Designing a minibinder against an Aeromonas adenine methyltransferase

This site on the Aeromonas adenine methyltransferase posed a problem of mixed chemistry: a few hydrophobic side chains lay among acidic and basic ones, spread over helices and loops. A binder had to fit both kinds of surface at once.

Target sequence: MSNNNNFIKNIHSSESNEWYTPVIFTEAARAVMGEIDLDPASSEEANEAVRAGKIFTIEDDGFTKEWFGRVWLNSPYGFFEGQRGVSCAGMWAKSLRDRFLSGEVEEALMLVNANVGDKWWMALMREFPVCLVNKRIAFRRPSASKKKSQPSKGNSVFYFGNNFEKFRQVFEDEYNLGIVVDYKNSKNK

Starting minibinder, 63 residues: GLSEVQRNELEIYEQAGAKAEGPDGTERRRYLVEALEQEARLVPEMRDDPEFRAELRRLKAAR

Modelled complex:
């Protein structure tokens, strides 16, 4: 397996595929968590909306760093180079999950495509609450990009934390971003 | 004008604002005003849209 520097560079090497987190999602995340302490897959331009206290950029190799506090993650798109069938989003999602369960990360929100065909996405949905975004939203175009069209795939936001009702209240009720599903706990009804 | 996707986002803001009306919605309106102000700072097409500006004014006026 290639070292993580090659992995991070590969997922950020395509200037045509990276789009910035929409303001409505980062503001909803701030409403849930209060503040965002870390964005481990970020840039100075992306952080204008996220306003995380600490970021890791492509040069930092944030995947390999220690994380902490309340984390916002807009998972990079694409596939991990050199391993067929391994998505970048899946690798980041597993890392975030493991860091939350170990206590390294206190609380987190992760924006990813809602892709029921991905086993990792379905497995995560069975374990953690998720907001299924019921409308397409406008991702922000990087200032260096000349592309006018944005990704049109459906979105989901996973919550890792102990304040499910606040997550549901903000994402479903107050911001009307979609339907919040808590599959793990719905089986007890 | 706004793209279809941007118009959908504006609809989300408008629906959230409608749900935030009334005395129980004061904190929700505060968060929504902050979100709309950040949208305006970062996205010129939204900032300049008349319906977007009307919604922001409405939420600010609702106290």
């Amino acid at each position: 397996m290639s070292n993580n520097n090659n992995f991070i560079k590969n997922i950020h090497s395509s200037e045509s595929n990276e789009w910035y987190t929409p303001v409505i999602f980062t503001e909803a995340a701030r409403a849930v968590m209060g503040e965002i302490d870390l964005d481990p897959a970020s840039s100075e331009e992306a952080n204008e909306a996220v306003r995380a206290g600490k970021i890791f950029t492509i040069e930092d190799d944030g995947f390999t760093k220690e994380w902490f506090g309340r984390v916002w993650l807009n998972s990079p798109y694409g596939f991990f180079e050199g391993q067929r069938g391994v998505s970048c989003a899946g690798m980041w999602a597993k890392s975030l999950r493991d860091r939350f369960l170990s206590g390294e990360v206190e609380e987190a929100l992760m924006l990813v495509n809602a892709n029921v065909g991905d086993k990792w996405w379905m497995a995560l949905m069975r374990e953690f609450p998720v907001c299924l975004v019921n409308k397409r939203i406008a991702f922000r175009r990087p200032s260096a990009s000349k592309k006018k069209s944005q990704p049109s795939k459906g979105n989901s936001v996973f919550y890792f934390g102990n304040n499910f009702e606040k997550f549901r209240q903000v994402f479903e009720d107050e911001y009307n971003l979609g339907i919040v599903v808590d599959y793990k706990n719905s089986k007890n009804k | 004008g706004l793209s279809e996707v941007q118009r959908n986002e504006l609809e989300i803001y408008e629906q959230a604002g409608a749900k935030a009306e009334g005395p129980d919605g004061t904190e929700r309106r505060r968060y929504l005003v902050e979100a709309l102000e950040q949208e305006a700072r970062l996205v010129p097409e939204m900032r300049d849209d008349p319906e977007f500006r009307a919604e922001l004014r409405r939420l600010k006026a609702a106290r």

All structures were modelled, and all effects on binding were predicted from them rather than measured. At each step a script edited the template, meaning the best design so far. Residues belong to the binder unless marked as the target's.

1. Y31→R/R57→E. Y31, on helix 2, rested against target A31 and Y175, while R57 on helix 4 had no steady partner. The pair was predicted to bind better and became the template. R31 formed a salt bridge with target E27, I12 reached target L177, and Q38 met target V23 and E48. Since E57 made no lasting contact, the new charge pair was the likelier cause, though it was not tested alone.

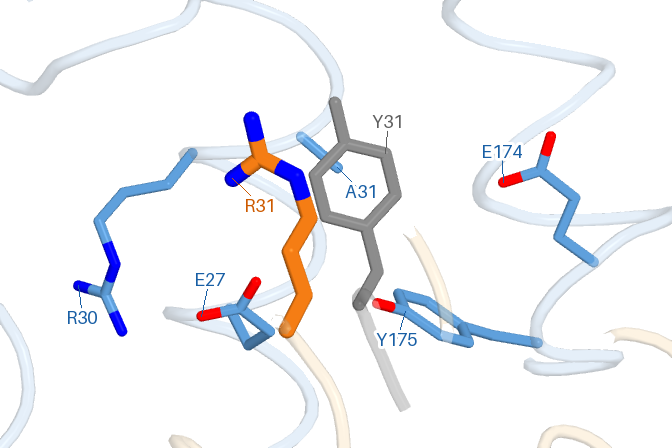
Y31→R near target E27, A31 and Y175, with the old side chain gray, the new one orange and target residues blue. Here and below, any dashes link polar atoms that lie close in one sampled model; some don't hold up in repeat predictions, and the text doesn't count them.

2. I12→A/R28→Y/R31→K. I12, on helix 1, lay against target I24, K135 and L177; on helix 2, R28 touched target E174 and R31 paired with target E27. The variant greatly underperformed in silico and could not be placed reliably. Shrinking a hydrophobic side chain while removing a positive charge beside an acid may have cost too much.

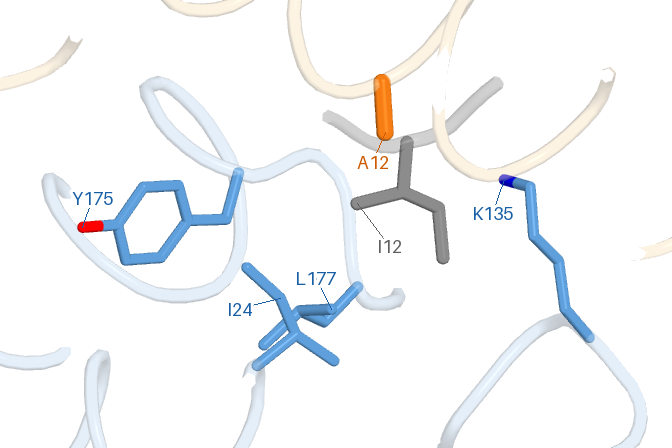
I12→A overlaid on the template's pose, among target I24, K135, Y175 and L177.

3. V5→A/N8→D. Early in helix 1, V5 touched target R136 and A138, and N8 had no consistent contact. These edits were expected to help and were carried forward. A5 kept both neighbours, D8 met target K135, E4 gained a salt bridge to target R136, and E9 reached target I24. A smaller side chain and an added acid plausibly let the helix settle against this basic loop.

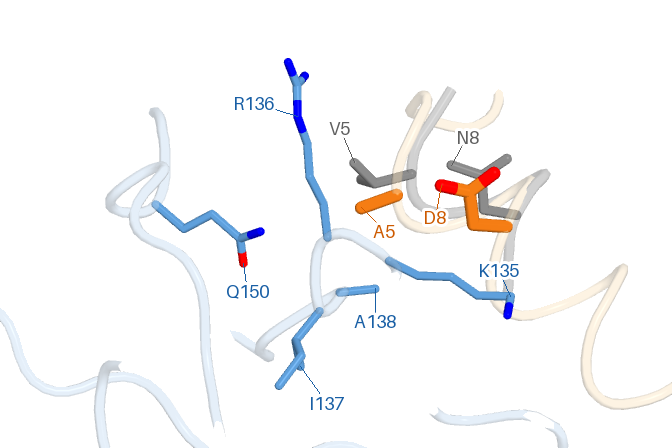
V5→A/N8→D beside target K135, R136 and A138.

4. A16→M/R31→I/A35→M. A16 on helix 1 sat against target Y175, and both R31 and A35 touched target E27. Predicted binding was much worse, and no dependable pose emerged. The alanines may have occupied spaces too tight for methionine, and isoleucine could not complement the target's acid.

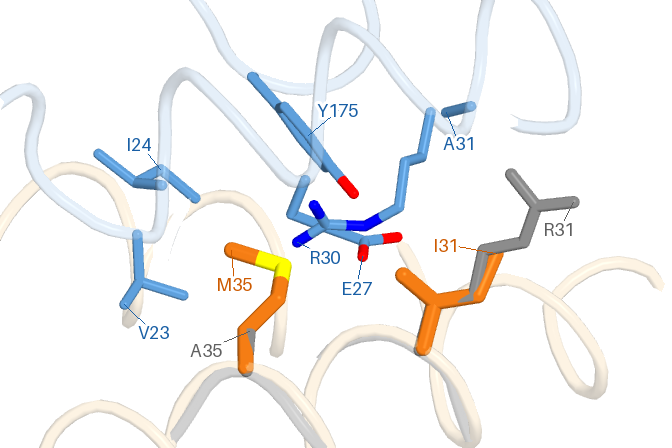
R31→I/A35→M overlaid on the template's pose, near target V23, E27 and Y175.

5. E4→V/R31→E. E4 had paired with target R136, and R31 had leaned on target E27. The combination was expected to hurt badly. V4 only grazed its former partner, E31 brought a negative charge close to target E27, and A35 lost contact with that residue. Repulsion was a likely culprit, possibly compounded by the missing salt bridge.

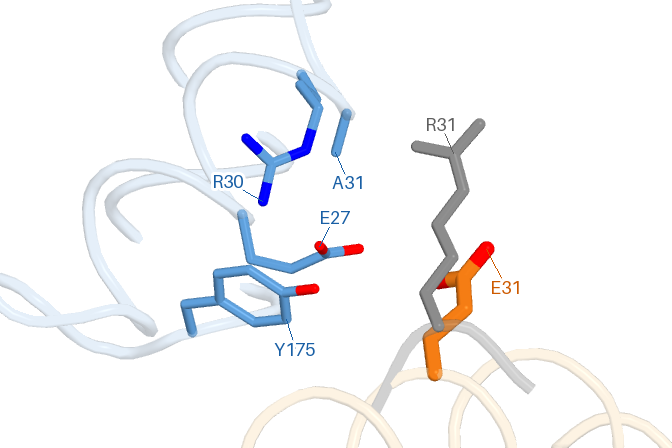
R31→E beside target E27, R30, A31 and Y175.

6. E4→Q. This edit neutralized the acid that paired with target R136. Predicted binding hardly changed, and the template stayed. Q4 held no steady contact, suggesting that the bridge was dispensable and that the loss in step 5 owed more to position 31.

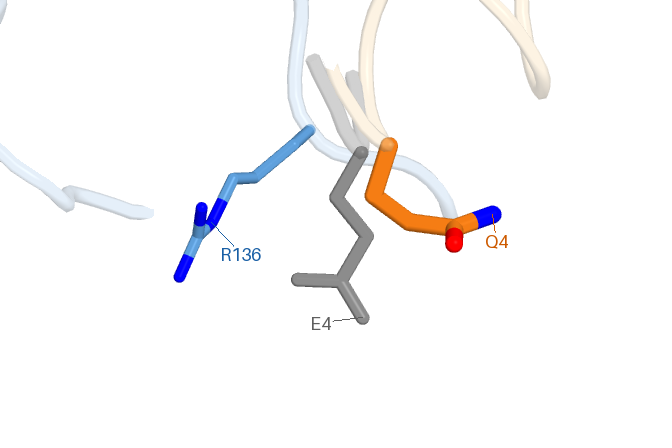
E4→Q beside target R136.

7. I12→P/Q15→E. I12 nestled among target I24, K135, Y175 and L177, while Q15 just brushed target N176. In silico, the variant underperformed by a wide margin. E15 gained a salt bridge to target K135, but P12 retained only target I24, and A5 and E9 lost their packing. Proline lacks a backbone NH and probably distorted helix 1 as well as filling less space.

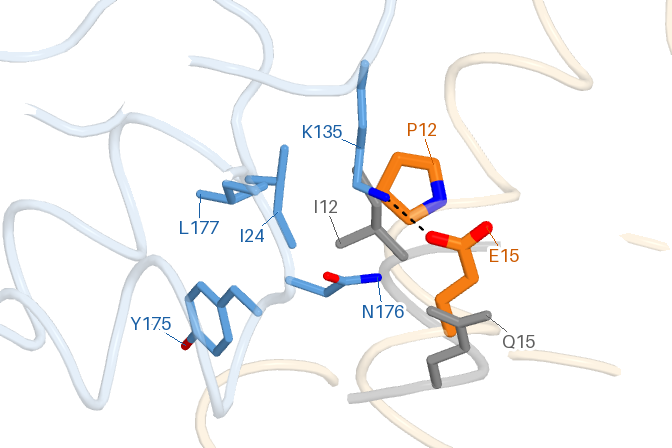
I12→P/Q15→E among target I24, K135, N176 and L177.

8. E9→R/R31→Q. E9 had touched target I24, and R31 target E27. This design was predicted to bind far worse. Its placement was too uncertain for contacts to explain the loss, although it added positive charge near the target's basic loop and removed it beside an acid.

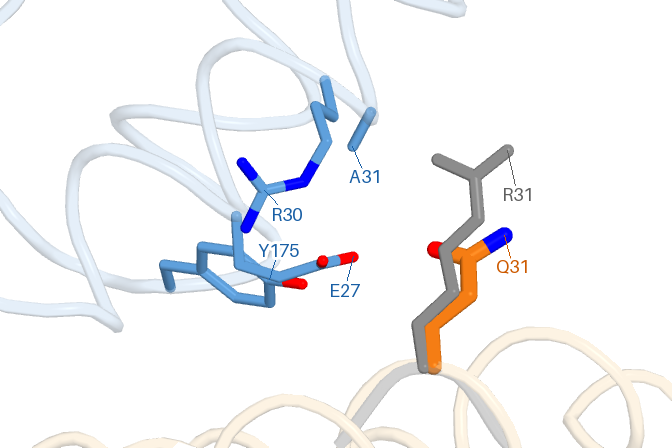
R31→Q overlaid on the template's pose, near target E27, R30 and Y175.

9. I12→M/Q38→E. I12 contacted target I24, K135, Y175 and L177. Q38, on helix 2, touched target V23 and hydrogen-bonded to target R51 and the backbone of target E48. The variant roughly matched the template in silico and was not kept. M12 retained only target I24 and K135, E38 formed a salt bridge with target R51, and E34 came near the like-charged target E27. Gains and losses may have cancelled.

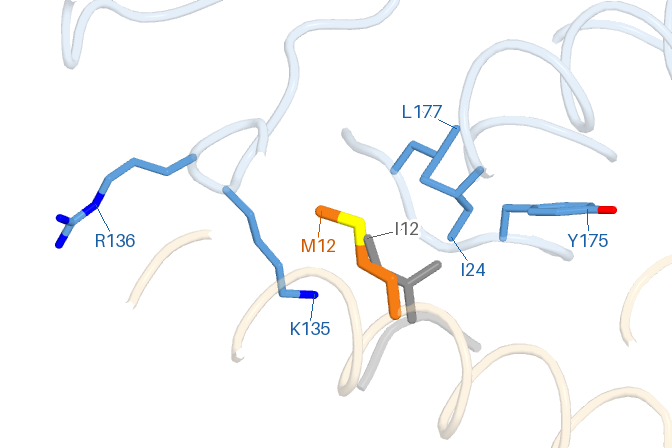
I12→M among target I24, K135, Y175 and L177.

10. Q38→H. The same glutamine, lying against target V23, E48 and R51, was replaced alone. The edit was expected to make little difference, so the template stood. H38 kept the backbone hydrogen bond and lay against target V23, A49 and R51, while R31 slipped off target E27. The position apparently tolerated another polar side chain.

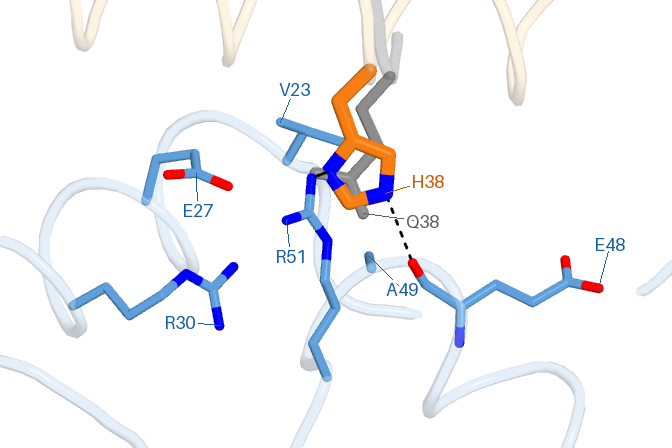
Q38→H near target V23, E48, A49 and R51.

11. I12→K/Y13→F. Both original residues covered target I24, and I12 also reached target K135, Y175 and L177. Modelled binding became far worse, with no trustworthy pose. A lysine among hydrophobic groups and beside target K135 seemed the likelier liability, but the lost tyrosine hydroxyl could not be excluded.

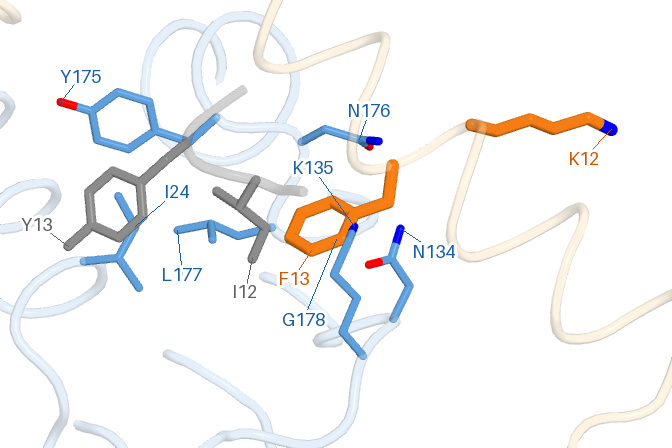
I12→K/Y13→F overlaid on the template's pose, near target I24, K135 and L177.

12. E4→D/L42→F/V43→L. E4 paired with target R136. L42, at the end of helix 2, touched target E48, A49 and R140, and V43 in the following loop also met target R140. Together the edits were expected to hurt considerably. Those contacts survived and F42 added target V23, but E9 left target I24. The contacts did not explain so large a loss.

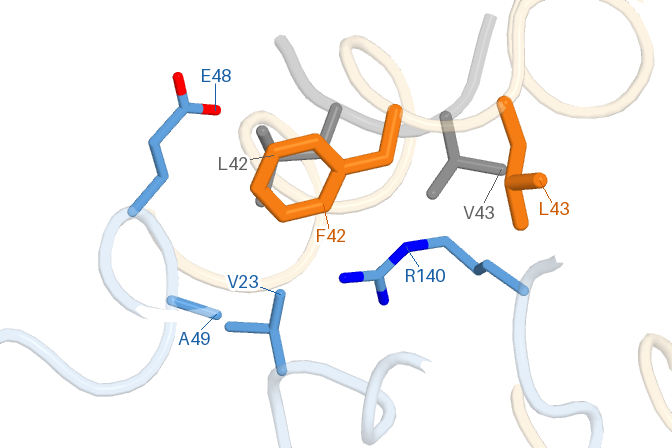
L42→F/V43→L beside target V23, E48, A49 and R140.

13. K19→N. K19, on helix 1, hydrogen-bonded to the backbone of target D173. The variant was predicted to bind about as well and was not adopted. N19 bonded to the backbones of target D173 and E174, so a neutral polar group appeared sufficient here.

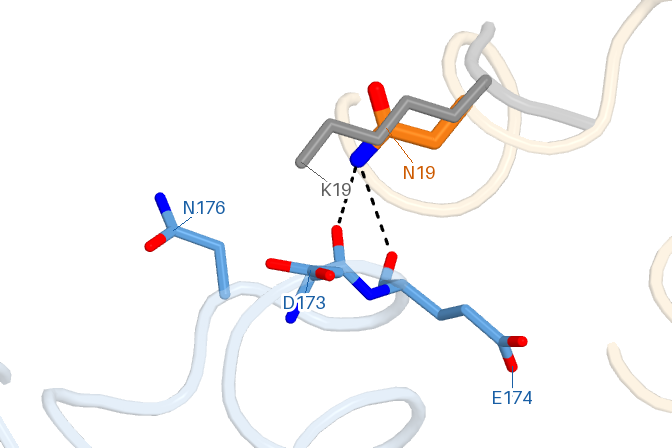
K19→N near target D173, E174 and N176.

14. Q15→N/A35→S/V43→G. Q15 skimmed target N176, A35 sat against target E27, and V43 touched target R140. The result underperformed severely in silico. N15 and S35 kept similar contacts, but the binder shifted, G43 scarcely reached target R140, and E9 lost target I24. Asparagine and serine favor helices less than the residues they replaced, and glycine loosens loops, so added flexibility may have been responsible.

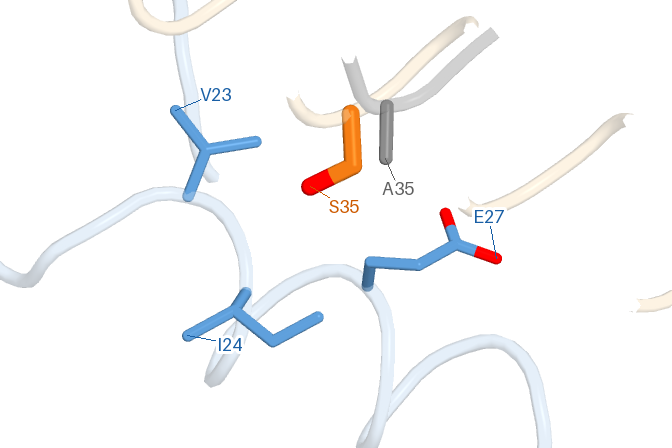
A35→S beside target V23, I24 and E27.

15. A5→W/Y13→F/R28→Y. A5 fitted against target R136 and A138, Y13 against target I24, and R28 against target E174. Much worse binding was predicted, and the binder found no convincing position. Tryptophan may have been too bulky for the target loop, although each of the other edits had also appeared in an earlier large loss.

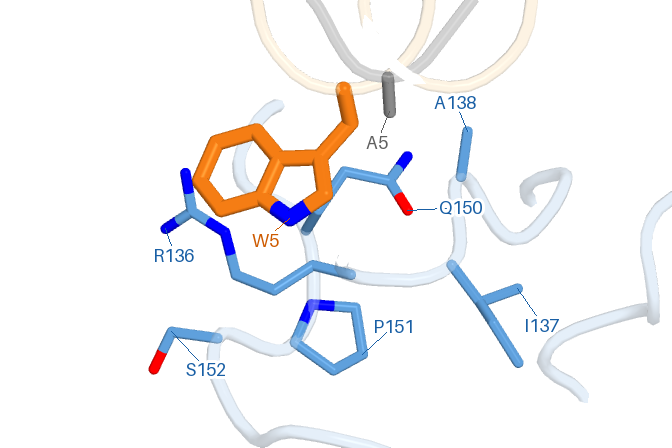
A5→W near target R136, I137, A138 and Q150.

16. Q15→Y. The glutamine had made only glancing contact with target N176. This single edit outperformed the template in silico and was retained. Y15 lay across target E174, Y175 and N176 and hydrogen-bonded to the backbone of target D173, which K19 released. The ring probably covered surface that glutamine had left open while still supplying a polar group.

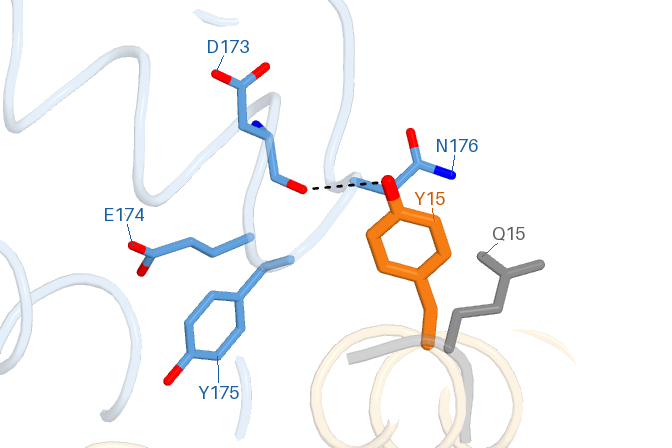
Q15→Y beside target D173, E174, Y175 and N176.

17. R28→L/L32→Y. On helix 2, R28 touched target E174 and L32 rested on target Y175. The pair was expected to hurt substantially. Both contacts persisted and Y32 added a hydrogen bond to the backbone of target E174, but Y15 lost its packing there and R31 lost a salt bridge to target E27. The larger ring may have crowded its neighbours, and leucine offered the acid no countercharge.

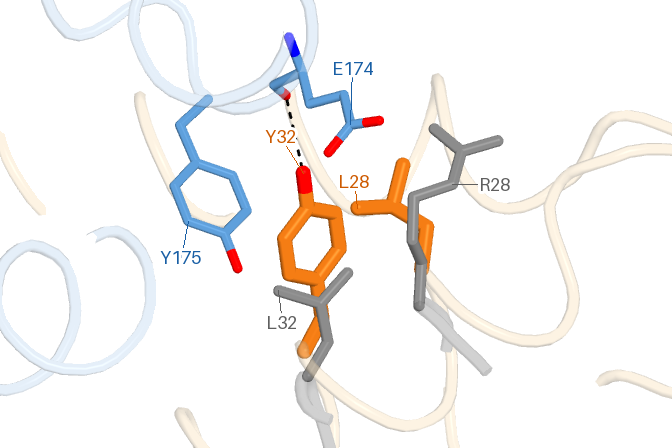
R28→L/L32→Y beside target E174 and Y175.

18. Y13→I/E14→Q/Q38→D. Y13 touched target I24, E14 had no steady partner, and Q38 met target V23 and the backbone of target E48. The variant was predicted to bind better and became the template. I13 stayed on target I24, Q14 remained free, and D38 formed a salt bridge with target R51, although R41 also approached that positive charge. D8 gained a hydrogen bond to the backbone of target R136. The new bridge plausibly contributed, but no edit was isolated, and a similar bridge in step 9 had brought no net gain.

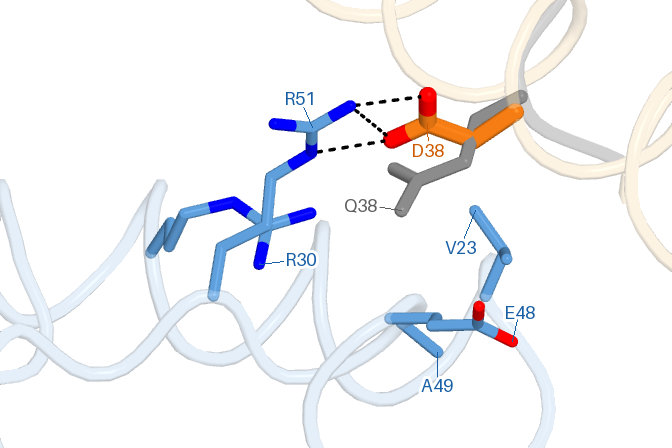
Q38→D near target V23, E48 and R51.

The best design came from step 18 and was predicted to bind far better than the start, with a confidently modelled interface. It carried V5→A/N8→D/Y13→I/E14→Q/Q15→Y/Y31→R/Q38→D/R57→E.

Final sequence: GLSEAQRDELEIIQYAGAKAEGPDGTERRRRLVEALEDEARLVPEMRDDPEFRAELERLKAAR

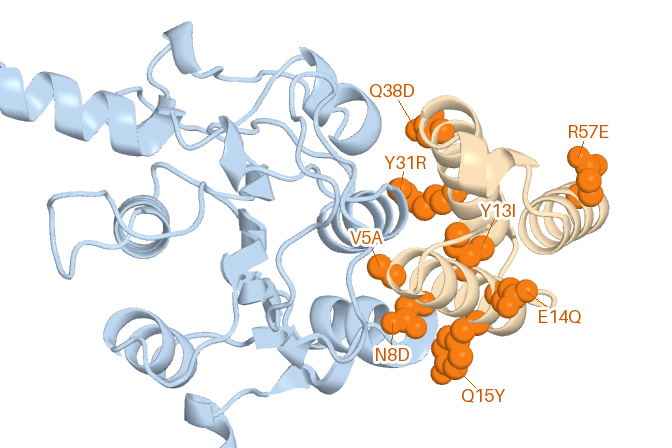
The final complex, with the target pale blue, the binder pale orange and side chains that differ from the start as orange spheres.

The predictions favored a hydrophobic centre on helices 1 and 2: I12 and I13 over target I24, and A16 and L32 against target Y175. Tyrosine at 15, spanning target D173 to N176, was the only improvement traced to one edit. Alanine suited the close approaches at 5 and 35, while L42 and V43 covered target R140.

Around that centre, the favored designs matched local charge, with acids at 8 near target K135 and R136 and at 38 beside target R51, and arginines at 28 and 31 near target E174 and E27. R31 held no steady contact in the final model, yet every variant replacing it fared far worse, always alongside other edits. Positions 4 and 19 accepted neutral polar residues.

The features to avoid, all inferred from combined edits, were alanine, proline or lysine at 12, an acid at 31, added bulk at 5, 16, 32, 35, 42 or 43, and residues that loosen the contact helices or the adjoining loop.